# Side chains at the interface between a nanobody and HPr

The target was the phosphocarrier protein HPr from Clostridia, with the sequence: MVTKEATVKSSTGLHARPATLLVKKASSFKSDVSLEYNGKKANIKSLIGVLSLGVTSNAVVKVTASGDDETLAAEEVAKLIESITE

The starting binder was a nanobody (VHH) of 124 residues: QVQLQESGGGLVQAGGSLRLSCAASEHLSSFRVTGWFRQAPGKEREFVAAIRGSGSSTYYADSVKGRFTISRDNAKRTQYLQMSSLKPEDTAVYYCAALRPKYYRSDYDELLYWGQGTQVTVSS

Folding the sequences together gives this model.
Amino acid sequence: MVTKEATVKSSTGLHARPATLLVKKASSFKSDVSLEYNGKKANIKSLIGVLSLGVTSNAVVKVTASGDDETLAAEEVAKLIESITE
Amino acid sequence: QVQLQESGGGLVQAGGSLRLSCAASEHLSSFRVTGWFRQAPGKEREFVAAIRGSGSSTYYADSVKGRFTISRDNAKRTQYLQMSSLKPEDTAVYYCAALRPKYYRSDYDELLYWGQGTQVTVSS
Repeated sequence: MVTKEATVKSSTGLHARPATLLVKKASSFKSDVSLEYNGKKANIKSLIGVLSLGVTSNAVVKVTASGDDETLAAEEVAKLIESITE
Repeated sequence: QVQLQESGGGLVQAGGSLRLSCAASEHLSSFRVTGWFRQAPGKEREFVAAIRGSGSSTYYADSVKGRFTISRDNAKRTQYLQMSSLKPEDTAVYYCAALRPKYYRSDYDELLYWGQGTQVTVSS
């Protein structure tokens, strides 16, 4: 199990388009991938789950991956979160 | 078990409007998020709209912003998708979805429920 922190750079937070990108990226990995914000946790492979967290711009979130490719999954999803601007 | 039942689909001409309904077997306040997805033939199921908690926040796919509005009627345990300015590209089976958080220590596991789907066909 690997956990990485990421800061949301998107000016809209993790709204529909950023959330869709995250779901697609996370779904490419075999590991279970979850996102945590303000003590709430959601499956990143679930678009409704990600939207339910209400992540705002500049929020710090935790990405947790567990599975065969957990290190790569956590790193790549965290990188994507920080690379999305607008 | 949670049951979601869609209704209101049908055939409509381009530029027209439809209102989809999704009746739930429980109070909508028991779900963290409820929403709508759609799937056209040969395509992946895609996000359309979602509404958080007691209705405080709404989210829309870029392709439907300004044309679709999601809402809830908690007394009727029903969420709605008002679709306006419909295009042939909106043709799909529309699914109601609901998420209830399942808290279990540090390993959150979510429950995601789906309806059976309602067909929307937009003719040119």

The site considered here comprised the target's helical residues A16, R17, L47 to G49 and L51 to L53, the strand residues S34 and K40 to N43, and the loop residues H15, G39 and G54. Residues are numbered sequentially along each chain, not by an antibody scheme. Every structure and binding effect described below was predicted by computation, not measured. Each trial was compared with the baseline, the best design up to that point, which at first was the starting nanobody. Its position on HPr could not be modelled with confidence.

## The binder's three loops

In the first trial, G35N in CDR1 seemed to hurt predicted binding. Asparagine added a polar side chain where there had been none, but neither version had a reliable placement on the target, so no contact could account for the result.

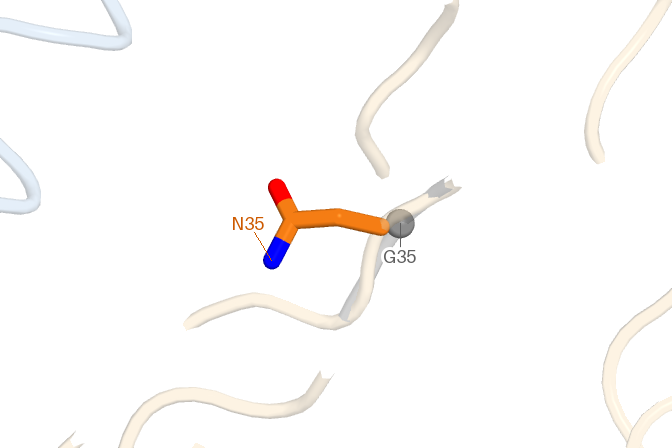
G35N, with the old binder laid onto the new pose and no target residue near enough to draw; in the close-ups, old side chains are gray, new ones orange and target residues blue. The close-ups each come from a single predicted structure, whose polar contacts are dashed; the description keeps to bonds found in a majority of the models.

The L112F variant was set against the baseline, and its computed binding was inferior. A larger, aromatic side chain at this CDR3 position left the binding mode unresolved.

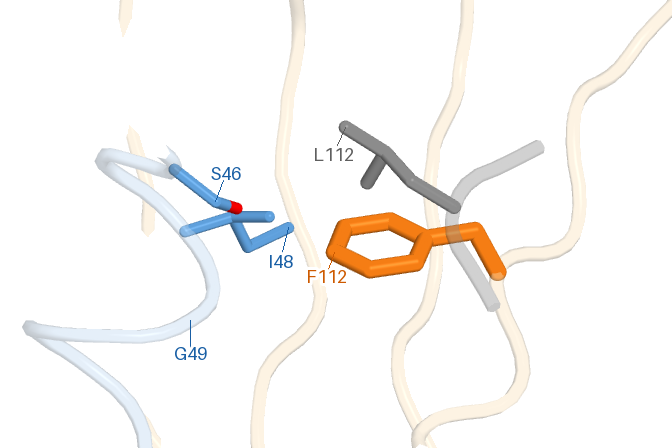
L112F, shown with target S46, I48 and G49.

For R52Y, S106A and L112A together, the verdict was that predicted binding worsened. The mutations removed a positive charge from CDR2 and trimmed two CDR3 side chains. The complex stayed uncertain, and their effects could not be separated.

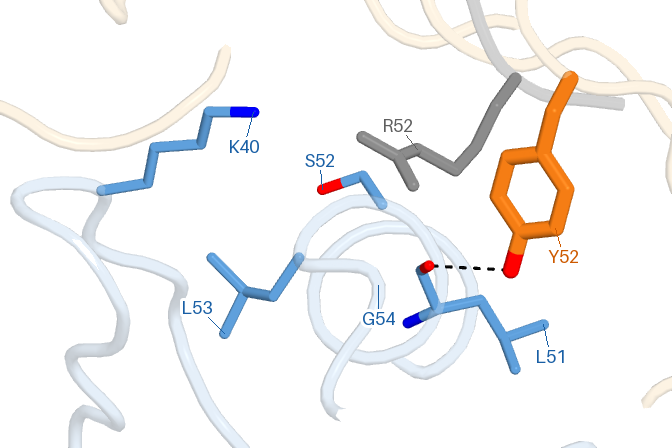
R52Y, shown with target K40 and L51 to G54.

Modelled binding with A50S, R52P and E110V also worsened. Proline constrains the backbone of CDR2, and valine lacks the acidic group of the CDR3 glutamate, but there was no dependable structure in which to judge either change.

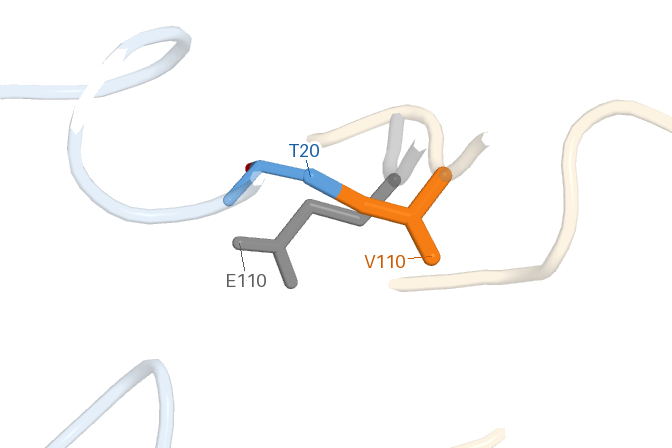
E110V and target T20, with the old binder laid onto the new pose.

The modelling suggested that A50G with E110V loosened binding. This variant retained the binder's R52 and was still not placed reliably. E110V was common to this trial and the previous one, although it was never tested alone.

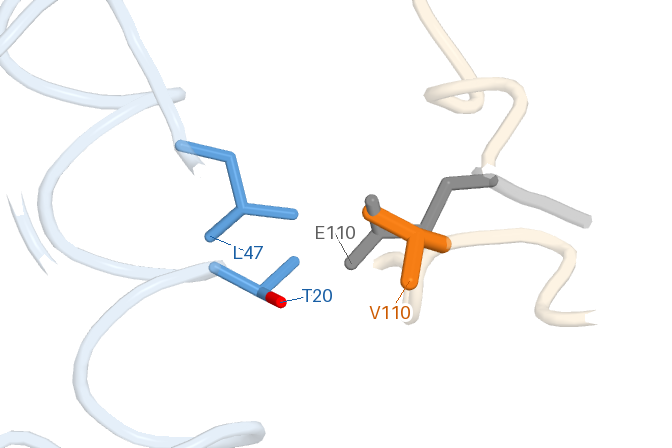
E110V and target T20 and L47, with the old binder laid onto the new pose.

When R32A was made in CDR1, binding was expected to be poorer. Simply removing the long, positively charged side chain did not settle the nanobody on the target.

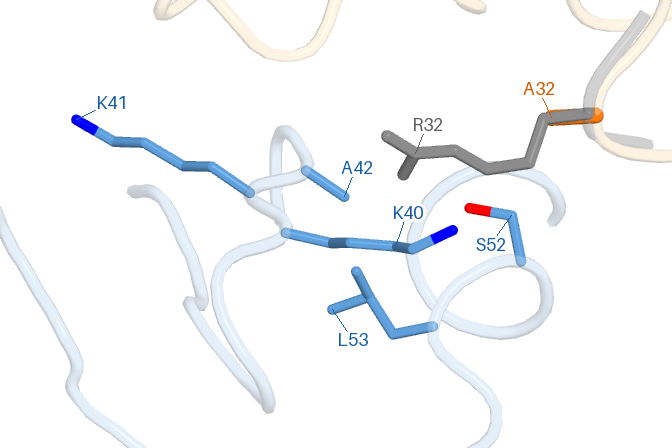
R32A, shown with target K40 to A42, S52 and L53.

The combination of R52K, L99S and D107Y seemed to hurt predicted binding. It preserved the charge in CDR2 while replacing a hydrophobic and an acidic residue in CDR3. Again, no trustworthy contacts emerged to explain the outcome.

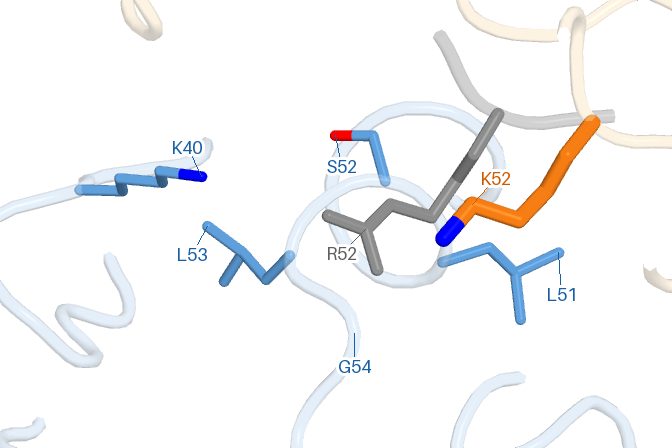
R52K, shown with target K40 and L51 to G54.

## Binder positions 33, 99 and 112

The variant carrying V33G and L99S was compared with the baseline, still the starting sequence, and its computed binding was inferior. Both mutations stripped away hydrophobic side chains, one in CDR1 and one in CDR3. This may have left less surface for packing, though the geometry remained too uncertain to tell.

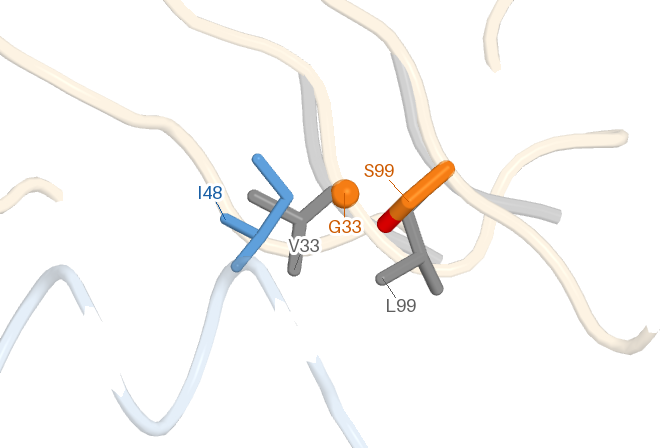
L99S and V33G near target I48, with the old binder laid onto the new pose.

For V33I, the verdict was that predicted binding improved, and a well-defined complex appeared for the first time. The binder's I33 rested against the target's I48, L51 and S52, on a largely hydrophobic helical face. Isoleucine keeps the branched shape of valine and adds one carbon, which plausibly allowed it to fill the space against this face more completely. V33I was carried forward.

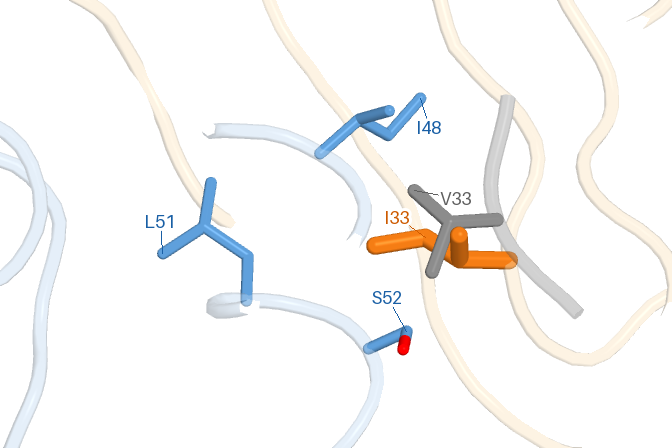
V33I, shown with target I48, L51 and S52.

Modelled binding with L112T improved further. The binder's leucine had packed against the target's I48, whereas the smaller, more polar threonine only grazed it, so the contacts alone did not explain the gain. Together with the earlier L112F result, it hinted that bulk was of little use at this position. L112T joined the baseline.

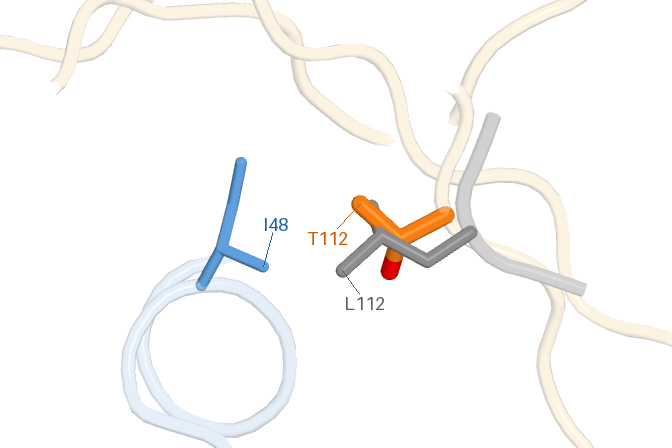
L112T, shown with target I48.

## CDR3 and the target's strand

The modelled complex suggested that K102R left binding essentially unchanged. Neither lysine nor arginine made a lasting contact with the target from this CDR3 position, and the exchange conserved the charge. The baseline kept K102.

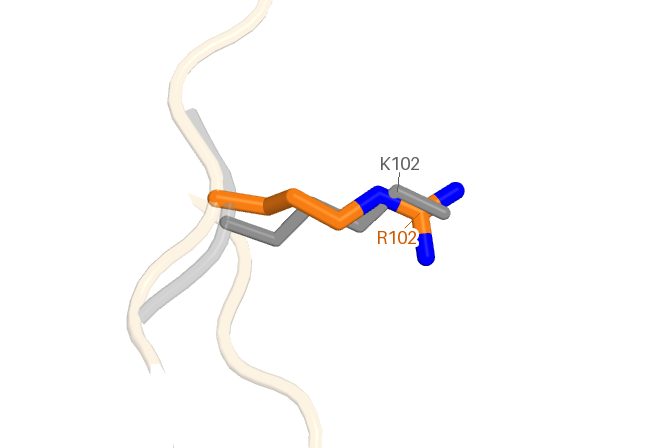
K102R, with no target residue near enough to draw.

When R32D, L99Y and P101R were made together, binding was expected to be better. In CDR1, R32 had lain against the target's K40 and S52 and hydrogen-bonded to the backbone of K41, while the shorter D32 merely brushed S52. In CDR3, P101 had made no persistent contact, but R101 hydrogen-bonded to the target's K41 backbone and to S52. An arginine thus still reached the same backbone, now from a different loop, and the reversed charge at position 32 may have suited the nearby target lysines.

The binder's Y99 kept the contact that leucine had made with the target's I48 and extended it to G49 and S52. A flat ring can lie close to a helix where glycine leaves the surface open. The binder's Y103 and Y108 also gained hydrogen bonds, to the backbones of the target's K41 and N43 respectively. This trial could not apportion the credit, and all three mutations were carried forward.

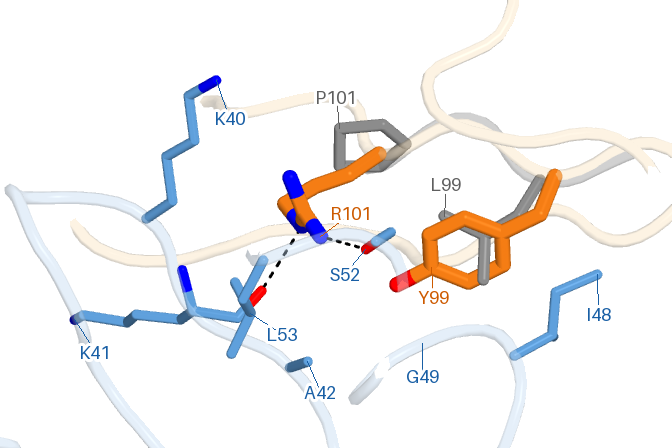
L99Y and P101R, shown with target K40 to A42, I48, G49, S52 and L53.

R101S seemed to hurt predicted binding. Serine lost the hydrogen bonds to the target's K41 backbone and S52, and formed no stable contact in their place. Because this mutation stood alone, it gave direct support to R101, whose length and hydrogen-bond donors apparently let it bridge the strand and the helix. The arginine was retained.

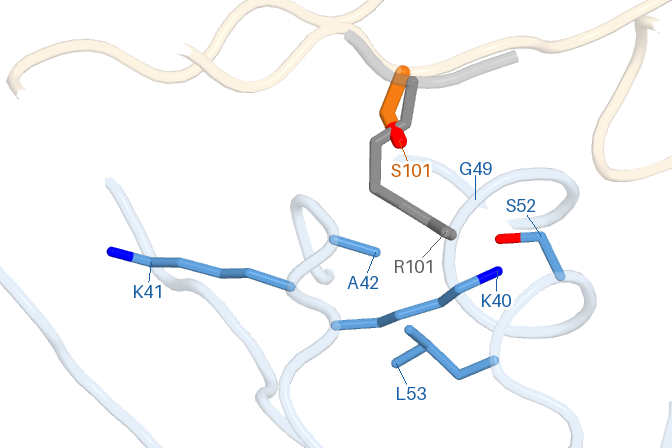
R101S, shown with target K40 to A42, G49, S52 and L53.

The variant with I33W, Y59W and Y108W was set against the baseline, and its computed binding was far inferior. The binder could no longer be placed reliably. Previously, its I33 had sat on the target's I48, L51 and S52, and Y59 of CDR2 on H15 and L51. Its Y108 had packed against the target's K41 and A42 and bonded to the N43 backbone. Tryptophan probably crowded at least one of these occupied sites, but which one was not established.

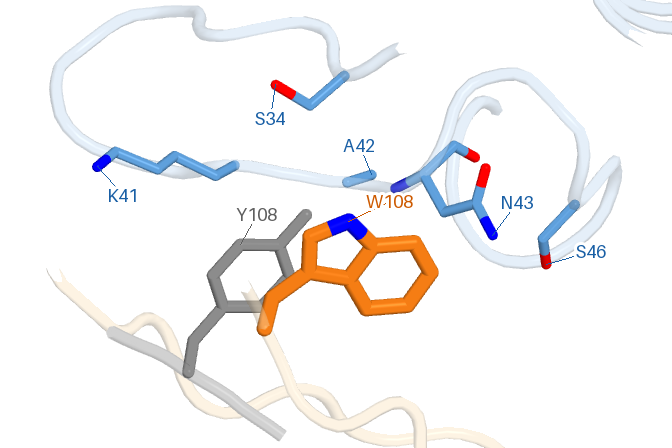
Y108W and target S34, K41 to N43 and S46, with the variant laid onto the earlier design's pose.

For R101A, Y108L and T112I, the verdict was that predicted binding worsened. A101 lost the arginine's hydrogen bonds and only skimmed the target's K41. L108 packed along the target's K41, A42 and N43 but, lacking a hydroxyl, gave up the bond to the N43 backbone. I112 restored packing on the target's I48. Elsewhere, the binder's R52 gained a hydrogen bond to the backbone of the target's S52, and its Y103 packed on K41. These additions apparently did not make up for the lost polar contacts, in keeping with R101S, and the variant was set aside.

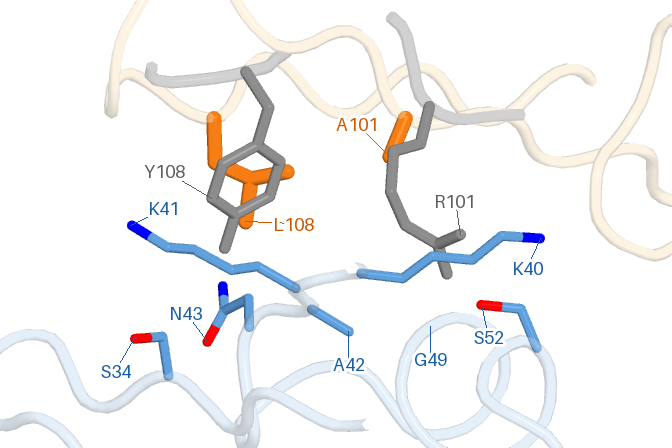
Y108L and R101A, shown with target S34, K40 to N43, G49 and S52.

## The margins of the interface

Modelled binding with S106G held about level. The CDR3 serine had made only a glancing contact with the target's K41, and glycine made none that persisted. The binder's R101 now lay near the like-charged target K40, with no evident net cost. The baseline kept S106.

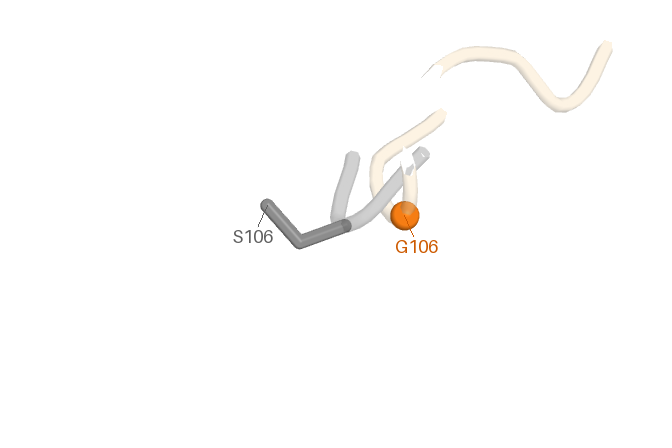
S106G, with no target residue near enough to draw.

The modelling suggested that D32Y with E110Y loosened binding greatly, and the complex became uncertain again. The binder's D32 had been only lightly engaged with the target's S52, but E110 had packed on A42 and N43 and hydrogen-bonded to the N43 backbone. Both mutations replaced an acid with a bulky ring, near a target strand bearing K40 and K41. Crowding, a less favourable charge balance or loss of the backbone bond could each have contributed. Neither mutation was kept.

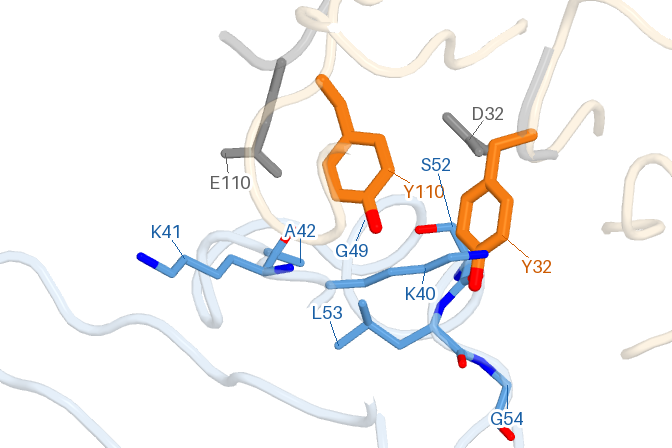
E110Y and D32Y near target K40 to A42, G49 and S52 to G54, with the variant laid onto the earlier design's pose.

When G53W and Y103R were made together, binding was expected to be better. Position 53 in CDR2 made no sustained target contact as either glycine or tryptophan. In CDR3, R103 gave up the tyrosine's hydrogen bond to the target's K41 backbone and just reached G39. The binder's Y108 lost its packing on the target's A42 and its bond to the N43 backbone, while the binder's R52 gained a bond to the backbone of the target's S52.

These contacts did not clearly explain the gain, since the same R52 bond had appeared in a less successful variant. An indirect effect on loop conformation was possible. Both mutations entered the baseline.

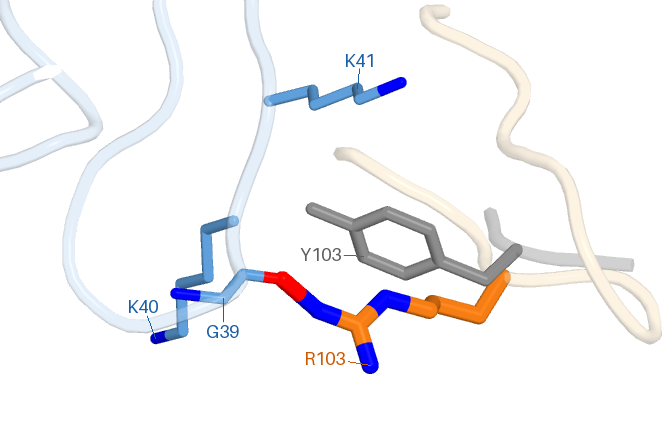
Y103R, shown with target G39, K40 and K41.

I33Y with Y108R seemed to hurt predicted binding severely, leaving no reliable binding mode. The binder's I33 had packed on the target's I48, L51 and S52, and its Y108 on K41. Tyrosine may have been too large at position 33, as tryptophan may have been earlier, and arginine at 108 risked repulsion from the target's lysine. Both of these variants altered both positions, so the cause remained ambiguous.

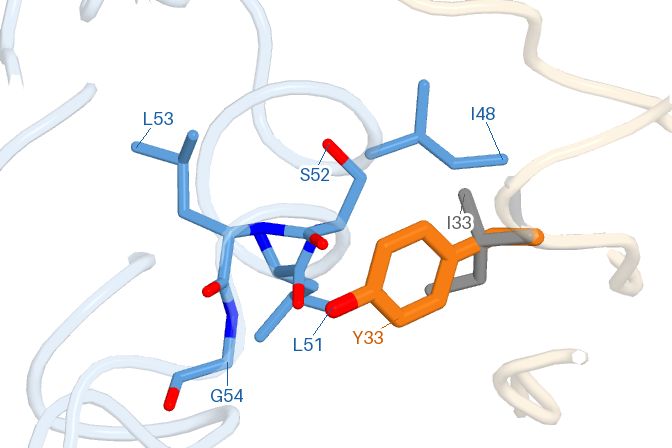
I33Y and target I48 and L51 to G54, with the variant laid onto the earlier design's pose.

## The interface as a whole

The best design carried R32D, V33I, G53W, L99Y, P101R, Y103R and L112T. It was predicted to bind far better than the starting nanobody, with a confidently modelled interface. Its sequence was: QVQLQESGGGLVQAGGSLRLSCAASEHLSSFDITGWFRQAPGKEREFVAAIRWSGSSTYYADSVKGRFTISRDNAKRTQYLQMSSLKPEDTAVYYCAAYRRKRYRSDYDELTYWGQGTQVTVSS

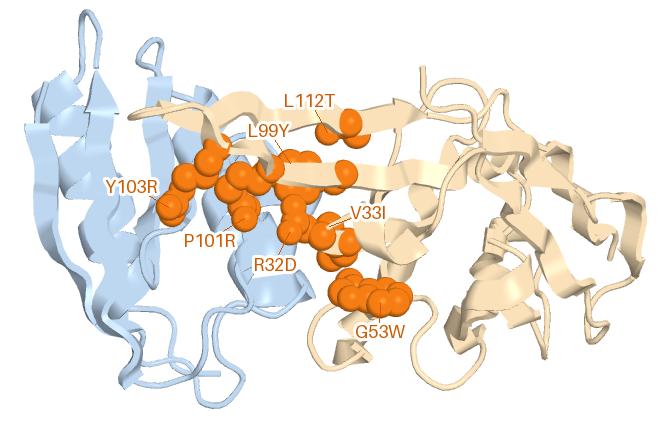
The final complex, with the target in pale blue, the binder in pale orange and the side chains that differ from the start as orange spheres.

On the target's helical face, the predictions favoured close hydrophobic packing around I48 and L51. At binder position 33 this meant a medium-sized, branched side chain: isoleucine outperformed valine, while variants containing glycine or an aromatic residue fared worse. The binder's Y99 covered the target's I48, G49 and S52, and its Y59 lay on H15 and L51 and bonded to the L51 backbone. Two unmutated framework residues completed this surface, F37 against the target's I48 and F47 against A16, L47 and L51. At binder position 112, threonine was preferred to leucine despite touching less.

Along the target's strand and around its S52, the predictions favoured polar side chains able to reach the backbone. The best supported was the binder's R101, which linked the target's K41 backbone to S52. The binder's E110 bonded to the target's N43 backbone, its R52 bonded to the S52 backbone and packed on G54, and its Y108 rested on K41. Their individual contributions were not isolated. The tested substitutions at binder positions 102 and 106 mattered little.

The predictions argued most directly against shortening the binder's R101. On the evidence of combined mutations, they also disfavoured large rings at position 33, replacing Y108, and exchanging the acidic D32 and E110 for tyrosines.